# Fitting a minibinder around a nitroreductase tryptophan

A tryptophan on a short helix is the landmark of this site on an Actinomycetes nitroreductase. The starting design, a 69-residue minibinder, approached it with side chains from all three of its helices. Every structure and binding effect described here is a computational prediction, not a measurement.

Target sequence: MPRSLDDATLTGLVADATAAPSMHNAQPWQFRYTRAGHTLTLLADLDRALPEEDPATRALHVGCGAALLNLRVSAAHHGLEAVTTLLPEPSAPAVLASVRLGVRAVARPAHENEARGGGEARGGGEATAEDEARAGGEARGEGEAPTGSEAPTGGALTENEALAALHPAIEQRHTSRYPFDDALVPEDVRALLVAAARAEGADFSFLASPHLETVLGLIRDAEGYDRGDPGREAEQHRWTRDTKTEAPVDGIPDYAFGPRDAHEQATTRDFVGTGVLPGRARVPFEKRPQLALLTTSSDHSVDWLRAGQALERVLLLATLHGVSTSFSTQPIEWPDLRWVLRDPVFGSGHAQMIIRLGYGPTAPRTPRRPTNQVLTIEP

Starting binder: SREEFMRKYLRKYVKALIEQEQKELGLPPTDPAFIAQVKVNFQELLDQAVKDGFADHVPMLEEAFAELM

Predicted structure:
Amino acid sequence: MPRSLDDATLTGLVADATAAPSMHNAQPWQFRYTRAGHTLTLLADLDRALPEEDPATRALHVGCGAALLNLRVSAAHHGLEAVTTLLPEPSAPAVLASVRLGVRAVARPAHENEARGGGEARGGGEATAEDEARAGGEARGEGEAPTGSEAPTGGALTENEALAALHPAIEQRHTSRYPFDDALVPEDVRALLVAAARAEGADFSFLASPHLETVLGLIRDAEGYDRGDPGREAEQHRWTRDTKTEAPVDGIPDYAFGPRDAHEQATTRDFVGTGVLPGRARVPFEKRPQLALLTTSSDHSVDWLRAGQALERVLLLATLHGVSTSFSTQPIEWPDLRWVLRDPVFGSGHAQMIIRLGYGPTAPRTPRRPTNQVLTIEP
Amino acid sequence: SREEFMRKYLRKYVKALIEQEQKELGLPPTDPAFIAQVKVNFQELLDQAVKDGFADHVPMLEEAFAELM
Repeated sequence: MPRSLDDATLTGLVADATAAPSMHNAQPWQFRYTRAGHTLTLLADLDRALPEEDPATRALHVGCGAALLNLRVSAAHHGLEAVTTLLPEPSAPAVLASVRLGVRAVARPAHENEARGGGEARGGGEATAEDEARAGGEARGEGEAPTGSEAPTGGALTENEALAALHPAIEQRHTSRYPFDDALVPEDVRALLVAAARAEGADFSFLASPHLETVLGLIRDAEGYDRGDPGREAEQHRWTRDTKTEAPVDGIPDYAFGPRDAHEQATTRDFVGTGVLPGRARVPFEKRPQLALLTTSSDHSVDWLRAGQALERVLLLATLHGVSTSFSTQPIEWPDLRWVLRDPVFGSGHAQMIIRLGYGPTAPRTPRRPTNQVLTIEP
Repeated sequence: SREEFMRKYLRKYVKALIEQEQKELGLPPTDPAFIAQVKVNFQELLDQAVKDGFADHVPMLEEAFAELM
């Protein structure tokens, strides 16, 4: 039976994948589809690495993990089974993931319209990916179908259904560098975001006082720390785009930086990025930002990919709930600052991203490279 | 300097630990039960710093704790 994807579907999957955020919008990914194996391979594009700000390529892996989550969402939306293997070639660490794509024979609507029988497979695809075991007392073991513990099927989505439900958010999700209003993200939404990260093997926790104020100070002071490093400043400038002269497909366009904080609080003005552009408007930002920290229990390249998947799952779910987000990597990219980001009492693990959440106006989109620049199809 | 920057934030970090424990326990800072519990939590913090590969932060954390307690 036909197991290969047509080019239009494959292009759609990769277009969805590449809508993911990345540091400086560098889009540090390449995709290779092998028809014979029905496999879409995600590779690090090291020509788009950030050797000054991200020398270990941690942020590159996080961005690629976000693209990988979008790919899984897109596959679920198209009714495809996606079997993901992270870092499948230990001798080729730039090969970040392989995704075997197939059409699962799920209950056929046309067959069931007229036929009464027909054995239908209920539920999503057969996920057989081997999970890296998490250490943890009461944490459930990895398992695609935990035996008899949870949930009536009538109220719960399968994993494929949960992923497919995120698909509309892929086009809607944008980093917002605008002021947010004072409305708090409701506790039930917060709990959903925490669960979304956990589903991808990471932890997502909201920062509270008194530690919140320490982190806000760190974000603000990290900008000054970067300004003392001319290599980092030059790298940031390399990825800034002046749209008066061309239509960029990467980097951060001048219109995407948003306004500056009228009160000159660095944490709200440049929360996600660097580079103060002349002529940005000054407006008041929220006095008390809502921040969350994404963490992983270990700090290896596989954990960075998991963190990226968790980040994107959180961002897509937040988008569906009308929550605006932006994020910062600056304190994380300075090892001396990174450890302090965790809550000293309740925190654990390794910080992978700081997320600012709230409610604000629709932010402008950042550009993406055309799919033909990021996808290679092989026999 | 980087050392002064780190002392600043490691001190704030220890202060946040102490204040969070005060909030959780609801005890005055001179209460022996508060002091005992904060010392336990501070030792756990030091152990975690070593486990996470930040053993070189331990002297500054200890200095800050002694100053703040």

That tryptophan is target W339. Beside it lie the R342–F346 loop and a helix running from P210 to Y225. All mutations were in the binder, and each round was compared with the reference, meaning the best design up to that point.

## Round 1: F54I

Binder F54, in a loop, rested against target W339. Modeling F54I appeared to leave binding essentially unaffected, so the reference stayed. Isoleucine still reached W339, suggesting that this contact did not require an aromatic ring.

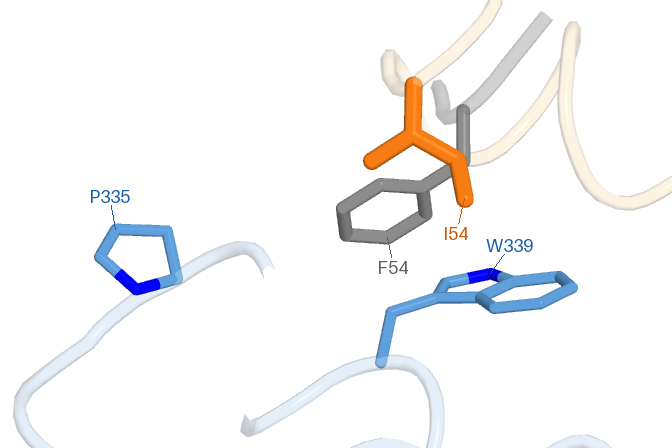
F54I beside target P335 and W339, with the old side chain gray, the new one orange and target residues blue. Dashes in these pictures mark polar contacts in a single prediction; the text follows the consensus of the predictions, so the two can differ.

## Round 2: L10P

Binder L10, in helix 1, only grazed target W339 and V340. Engineered into the reference, L10P greatly loosened predicted binding and was discarded. No reliable bound arrangement emerged. Proline lacks the backbone NH that a helix needs, so it probably disrupted helix 1, which supplied much of the interface.

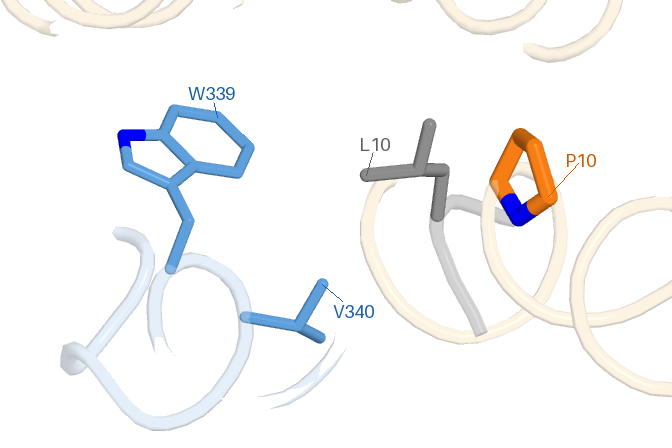
L10P near target W339 and V340.

## Round 3: F5Y

Binder F5, early in helix 1, lay against target D221, Y225 and L337. F5Y probably left the binder holding about as tightly, according to the prediction, and was not kept. Tyrosine retained D221 and Y225 but lost L337, and its hydroxyl found no hydrogen-bond partner on the target.

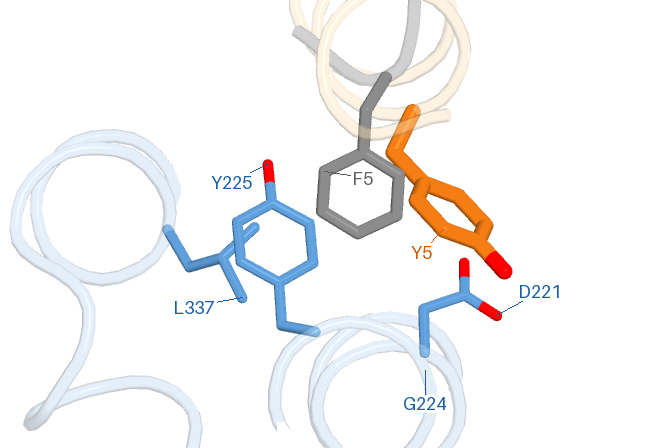
F5Y with target D221, Y225 and L337.

## Round 4: E24N and F54S

Binder E24, in helix 1, touched target F346, while F54 touched W339. Modeled together, E24N and F54S appeared to make little difference to binding, and neither was adopted. N24 had no stable contact, but even serine at 54 still met W339. New contacts from binder Y9 to target T214 and the L218 backbone may have offset the losses.

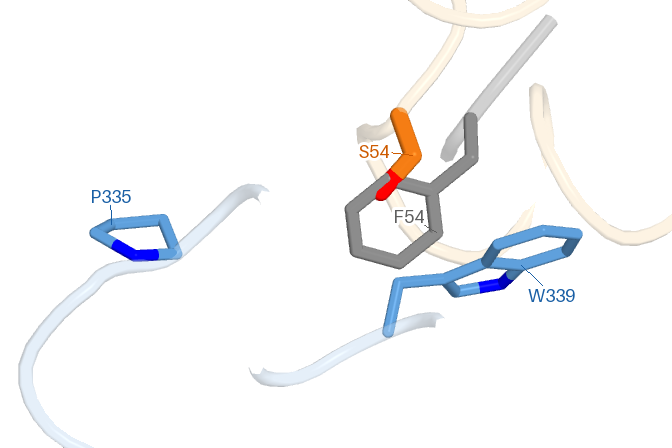
F54S beside target P335 and W339.

## Round 5: A16I and Q20M

In binder helix 1, A16 sat against target P210 and H211, and Q20 against V345 and F346. Built into the reference, A16I and Q20M roughly preserved computed binding, so the starting design remained. I16 added target P344, while M20 exchanged F346 for P210. Binder L17 and E24 lost their loop contacts, so the added hydrophobic bulk may simply have redistributed the packing.

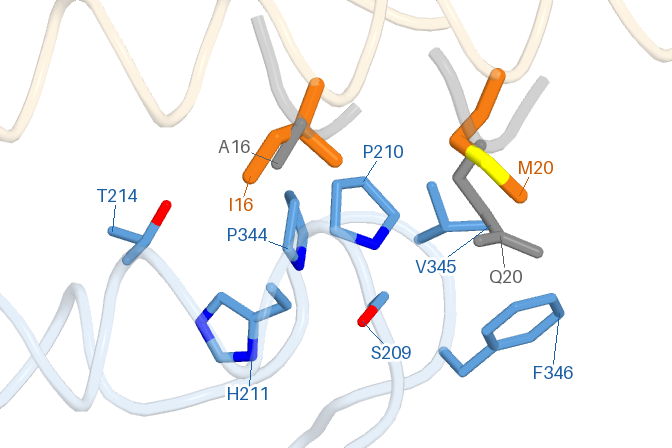
A16I and Q20M among target P210, H211, P344, V345 and F346.

## Round 6: Y13L

Binder Y13, midway along helix 1, contacted target H211, W339, V340, R342 and P344, and hydrogen-bonded to the R342 backbone. Y13L was predicted to leave the binder gripping more tightly, and it became the reference.

Leucine touched only W339 and P344. However, binder L10 now settled against target V340, and F54 against P335 and D336. The smaller side chain plausibly let its neighbors seat more closely, outweighing the lost hydrogen bond.

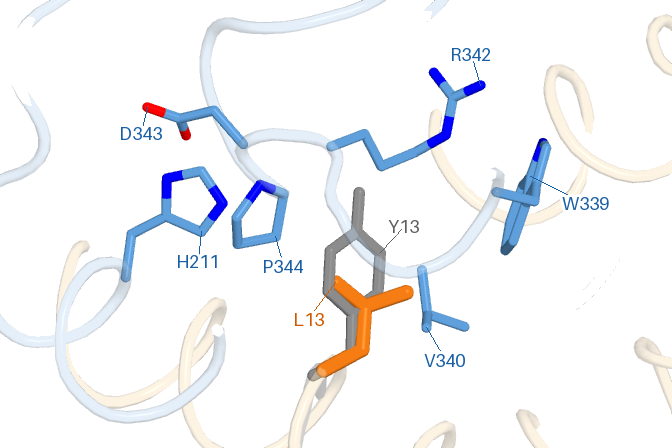
Y13L with target H211, W339, R342 and P344.

## Round 7: A16T

In the new reference, binder A16 just brushed target P210 and P344. Modeling A16T appeared to enhance binding, and the mutation was carried forward. Threonine nestled against P210, H211 and P344 and hydrogen-bonded to target T214. Binder Q20 and K23 also gained hydrogen bonds, to target D343 and the S209 backbone respectively. A compact residue offering both a methyl and a hydroxyl seems to suit this partly polar niche.

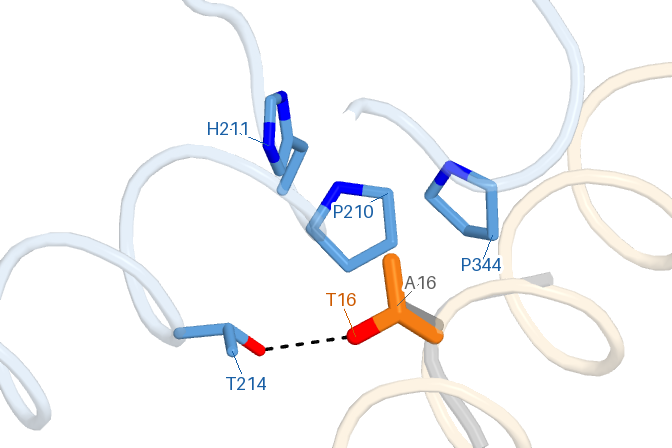
A16T among target P210, H211, T214 and P344.

## Round 8: L45Y

Binder L45, in helix 2, leaned on target W339 and P344. Introduced into the reference, L45Y loosened predicted binding and was dropped. Tyrosine kept both partners and added a hydrogen bond to W339, but binder L13, T16 and L17 lost contact with target W339, H211 and P344 respectively. The larger ring may have crowded helix 1 out of position.

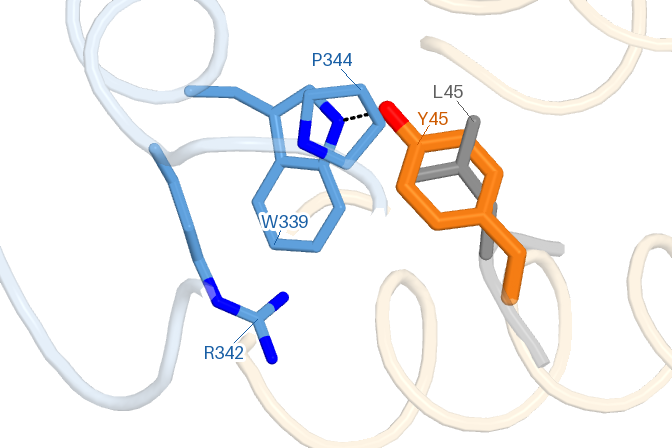
L45Y beside target W339, R342 and P344.

## Round 9: Y9Q and Q20E

In helix 1, binder Y9 lay along target G217, L218 and D221, hydrogen-bonding to D221 and the G217 backbone. Binder Q20 touched target P210 and hydrogen-bonded to D343. By the computation, Y9Q and Q20E probably left the binder attached more tightly, and both entered the reference.

Q9 kept L218 and the D221 hydrogen bond. E20 spread across P210, P344, V345 and F346, despite the nearby negative charge of D343. Elsewhere, binder K12 gained a salt bridge to target D221, and Q48 a hydrogen bond to R342. Broader loop coverage and the new charge pair could explain the gain, but neither mutation was tested alone.

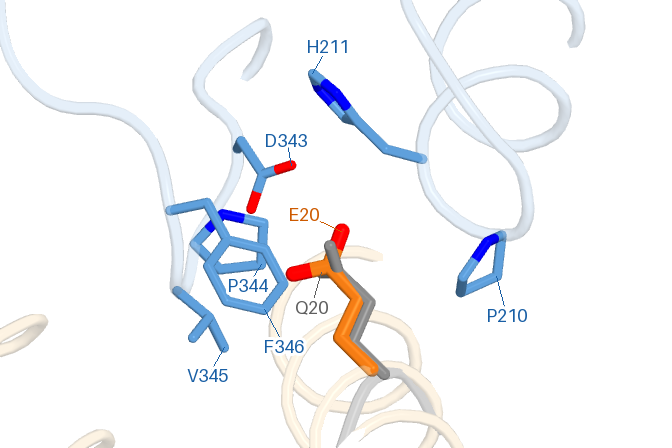
Q20E with target P210, D343, P344, V345 and F346.

## Round 10: E21L and H57F

Binder E21, in helix 1, touched target V345, and H57, in helix 3, touched W339. Modeled as a pair, E21L and H57F appeared to strengthen binding, and both were retained. L21 stayed on V345, while F57 covered D336 as well as W339. Binder Q48 traded its R342 hydrogen bond for contact with W339. Each mutation put a nonpolar side chain against a nonpolar partner, a likely benefit, although their contributions could not be separated.

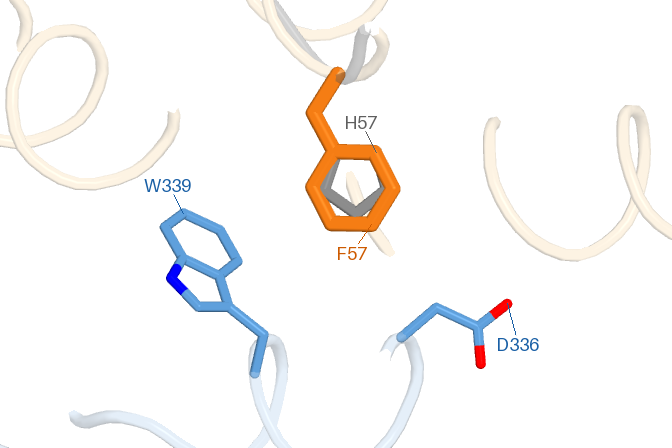
H57F beside target D336 and W339.

## Round 11: L13Y and D52S

Binder L13 contacted target W339 and P344. Binder D52, in helix 2, lay against W339, hydrogen-bonded to it and formed a salt bridge with target R342. Engineered into the reference, L13Y and D52S weakened computed binding and were rejected. Y13 recovered its bond to the R342 backbone, while S52 kept only the W339 hydrogen bond. The result agreed with the preference for leucine in round 6, though losing the salt bridge may also have hurt.

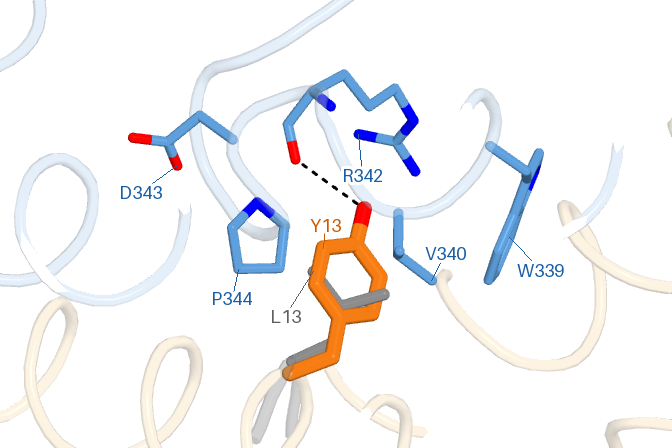
L13Y with target W339, V340, R342 and P344.

## Round 12: T16Y and F57I

Binder T16 occupied the niche formed by target P210, H211, T214 and P344, and F57 covered D336 and W339. T16Y with F57I was expected to leave the binder holding far less tightly, so the reference stood. Y16 hydrogen-bonded to D343 instead of T214, I57 lost D336, and binder L13 came away from W339. Tyrosine may have been too large for the niche, but removing the ring at 57 could share the blame.

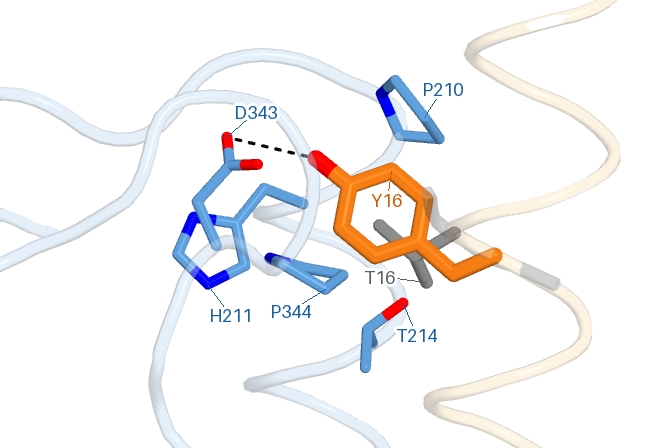
T16Y among target P210, H211, T214, D343 and P344.

## Round 13: T16S and D52N

Binder T16 still filled the niche by target T214, and D52 linked target W339 and R342. Modeling T16S with D52N appeared to impair binding, and neither was kept. Serine, lacking threonine's methyl, only skimmed the niche. Neutral N52 touched W339 but lost both the hydrogen bond and the salt bridge. Either conservative-looking mutation could have caused the decline.

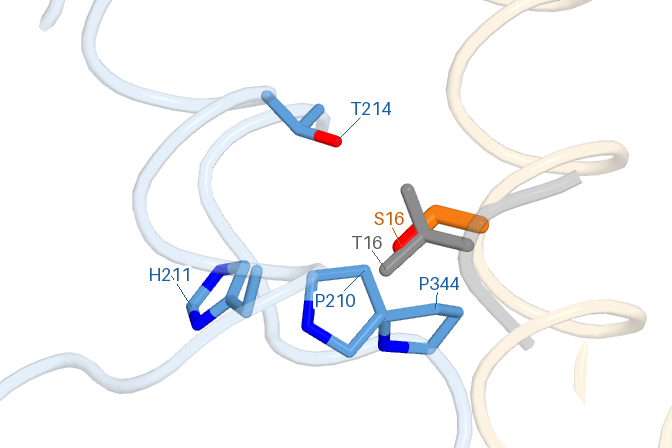
T16S near target P210, H211, T214 and P344.

## The resulting design

The best design was the reference from round 10, carrying Y9Q, Y13L, A16T, Q20E, E21L and H57F. Its predicted binding was far better than the starting design's, and its interface was modeled with confidence.

Final binder: SREEFMRKQLRKLVKTLIEELQKELGLPPTDPAFIAQVKVNFQELLDQAVKDGFADFVPMLEEAFAELM

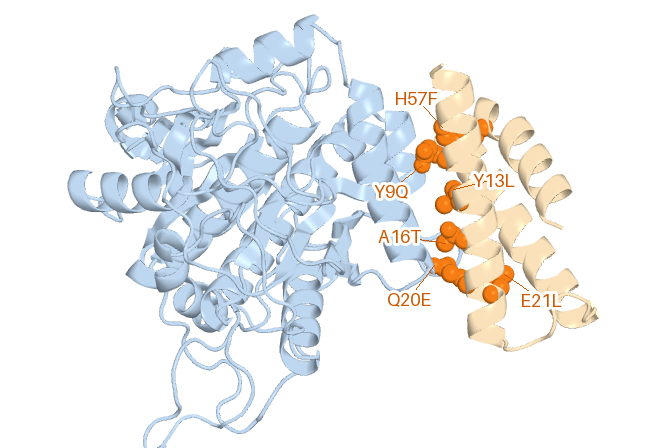
The final complex, with the target pale blue, the binder pale orange and the side chains that differ from the start as orange spheres.

## What this target wants

The predictions favor a mostly nonpolar collar around target W339, with leucine rather than tyrosine at binder positions 13 and 45. Phenylalanine at 57 and an aspartate at 52 that pairs with target R342 also look useful, although that evidence came from paired mutations. Position 54 tolerated smaller residues in the starting design.

Along helix 1, they favor threonine at 16, facing target T214. The best design also covered target V345 and F346 with binder E20, L21 and E24, and met target D221 with K8, Q9 and K12, though these were not tested individually. At position 5, phenylalanine and tyrosine served about equally.

The predictions argue against proline within helix 1 and, less certainly, against much bulkier or smaller residues at 16 or removing the charge at 52. They also discourage chasing hydrogen bonds with large side chains: tyrosines at 13, 16 and 45 each made such a bond, yet those designs lost neighboring contacts and were predicted to bind less well.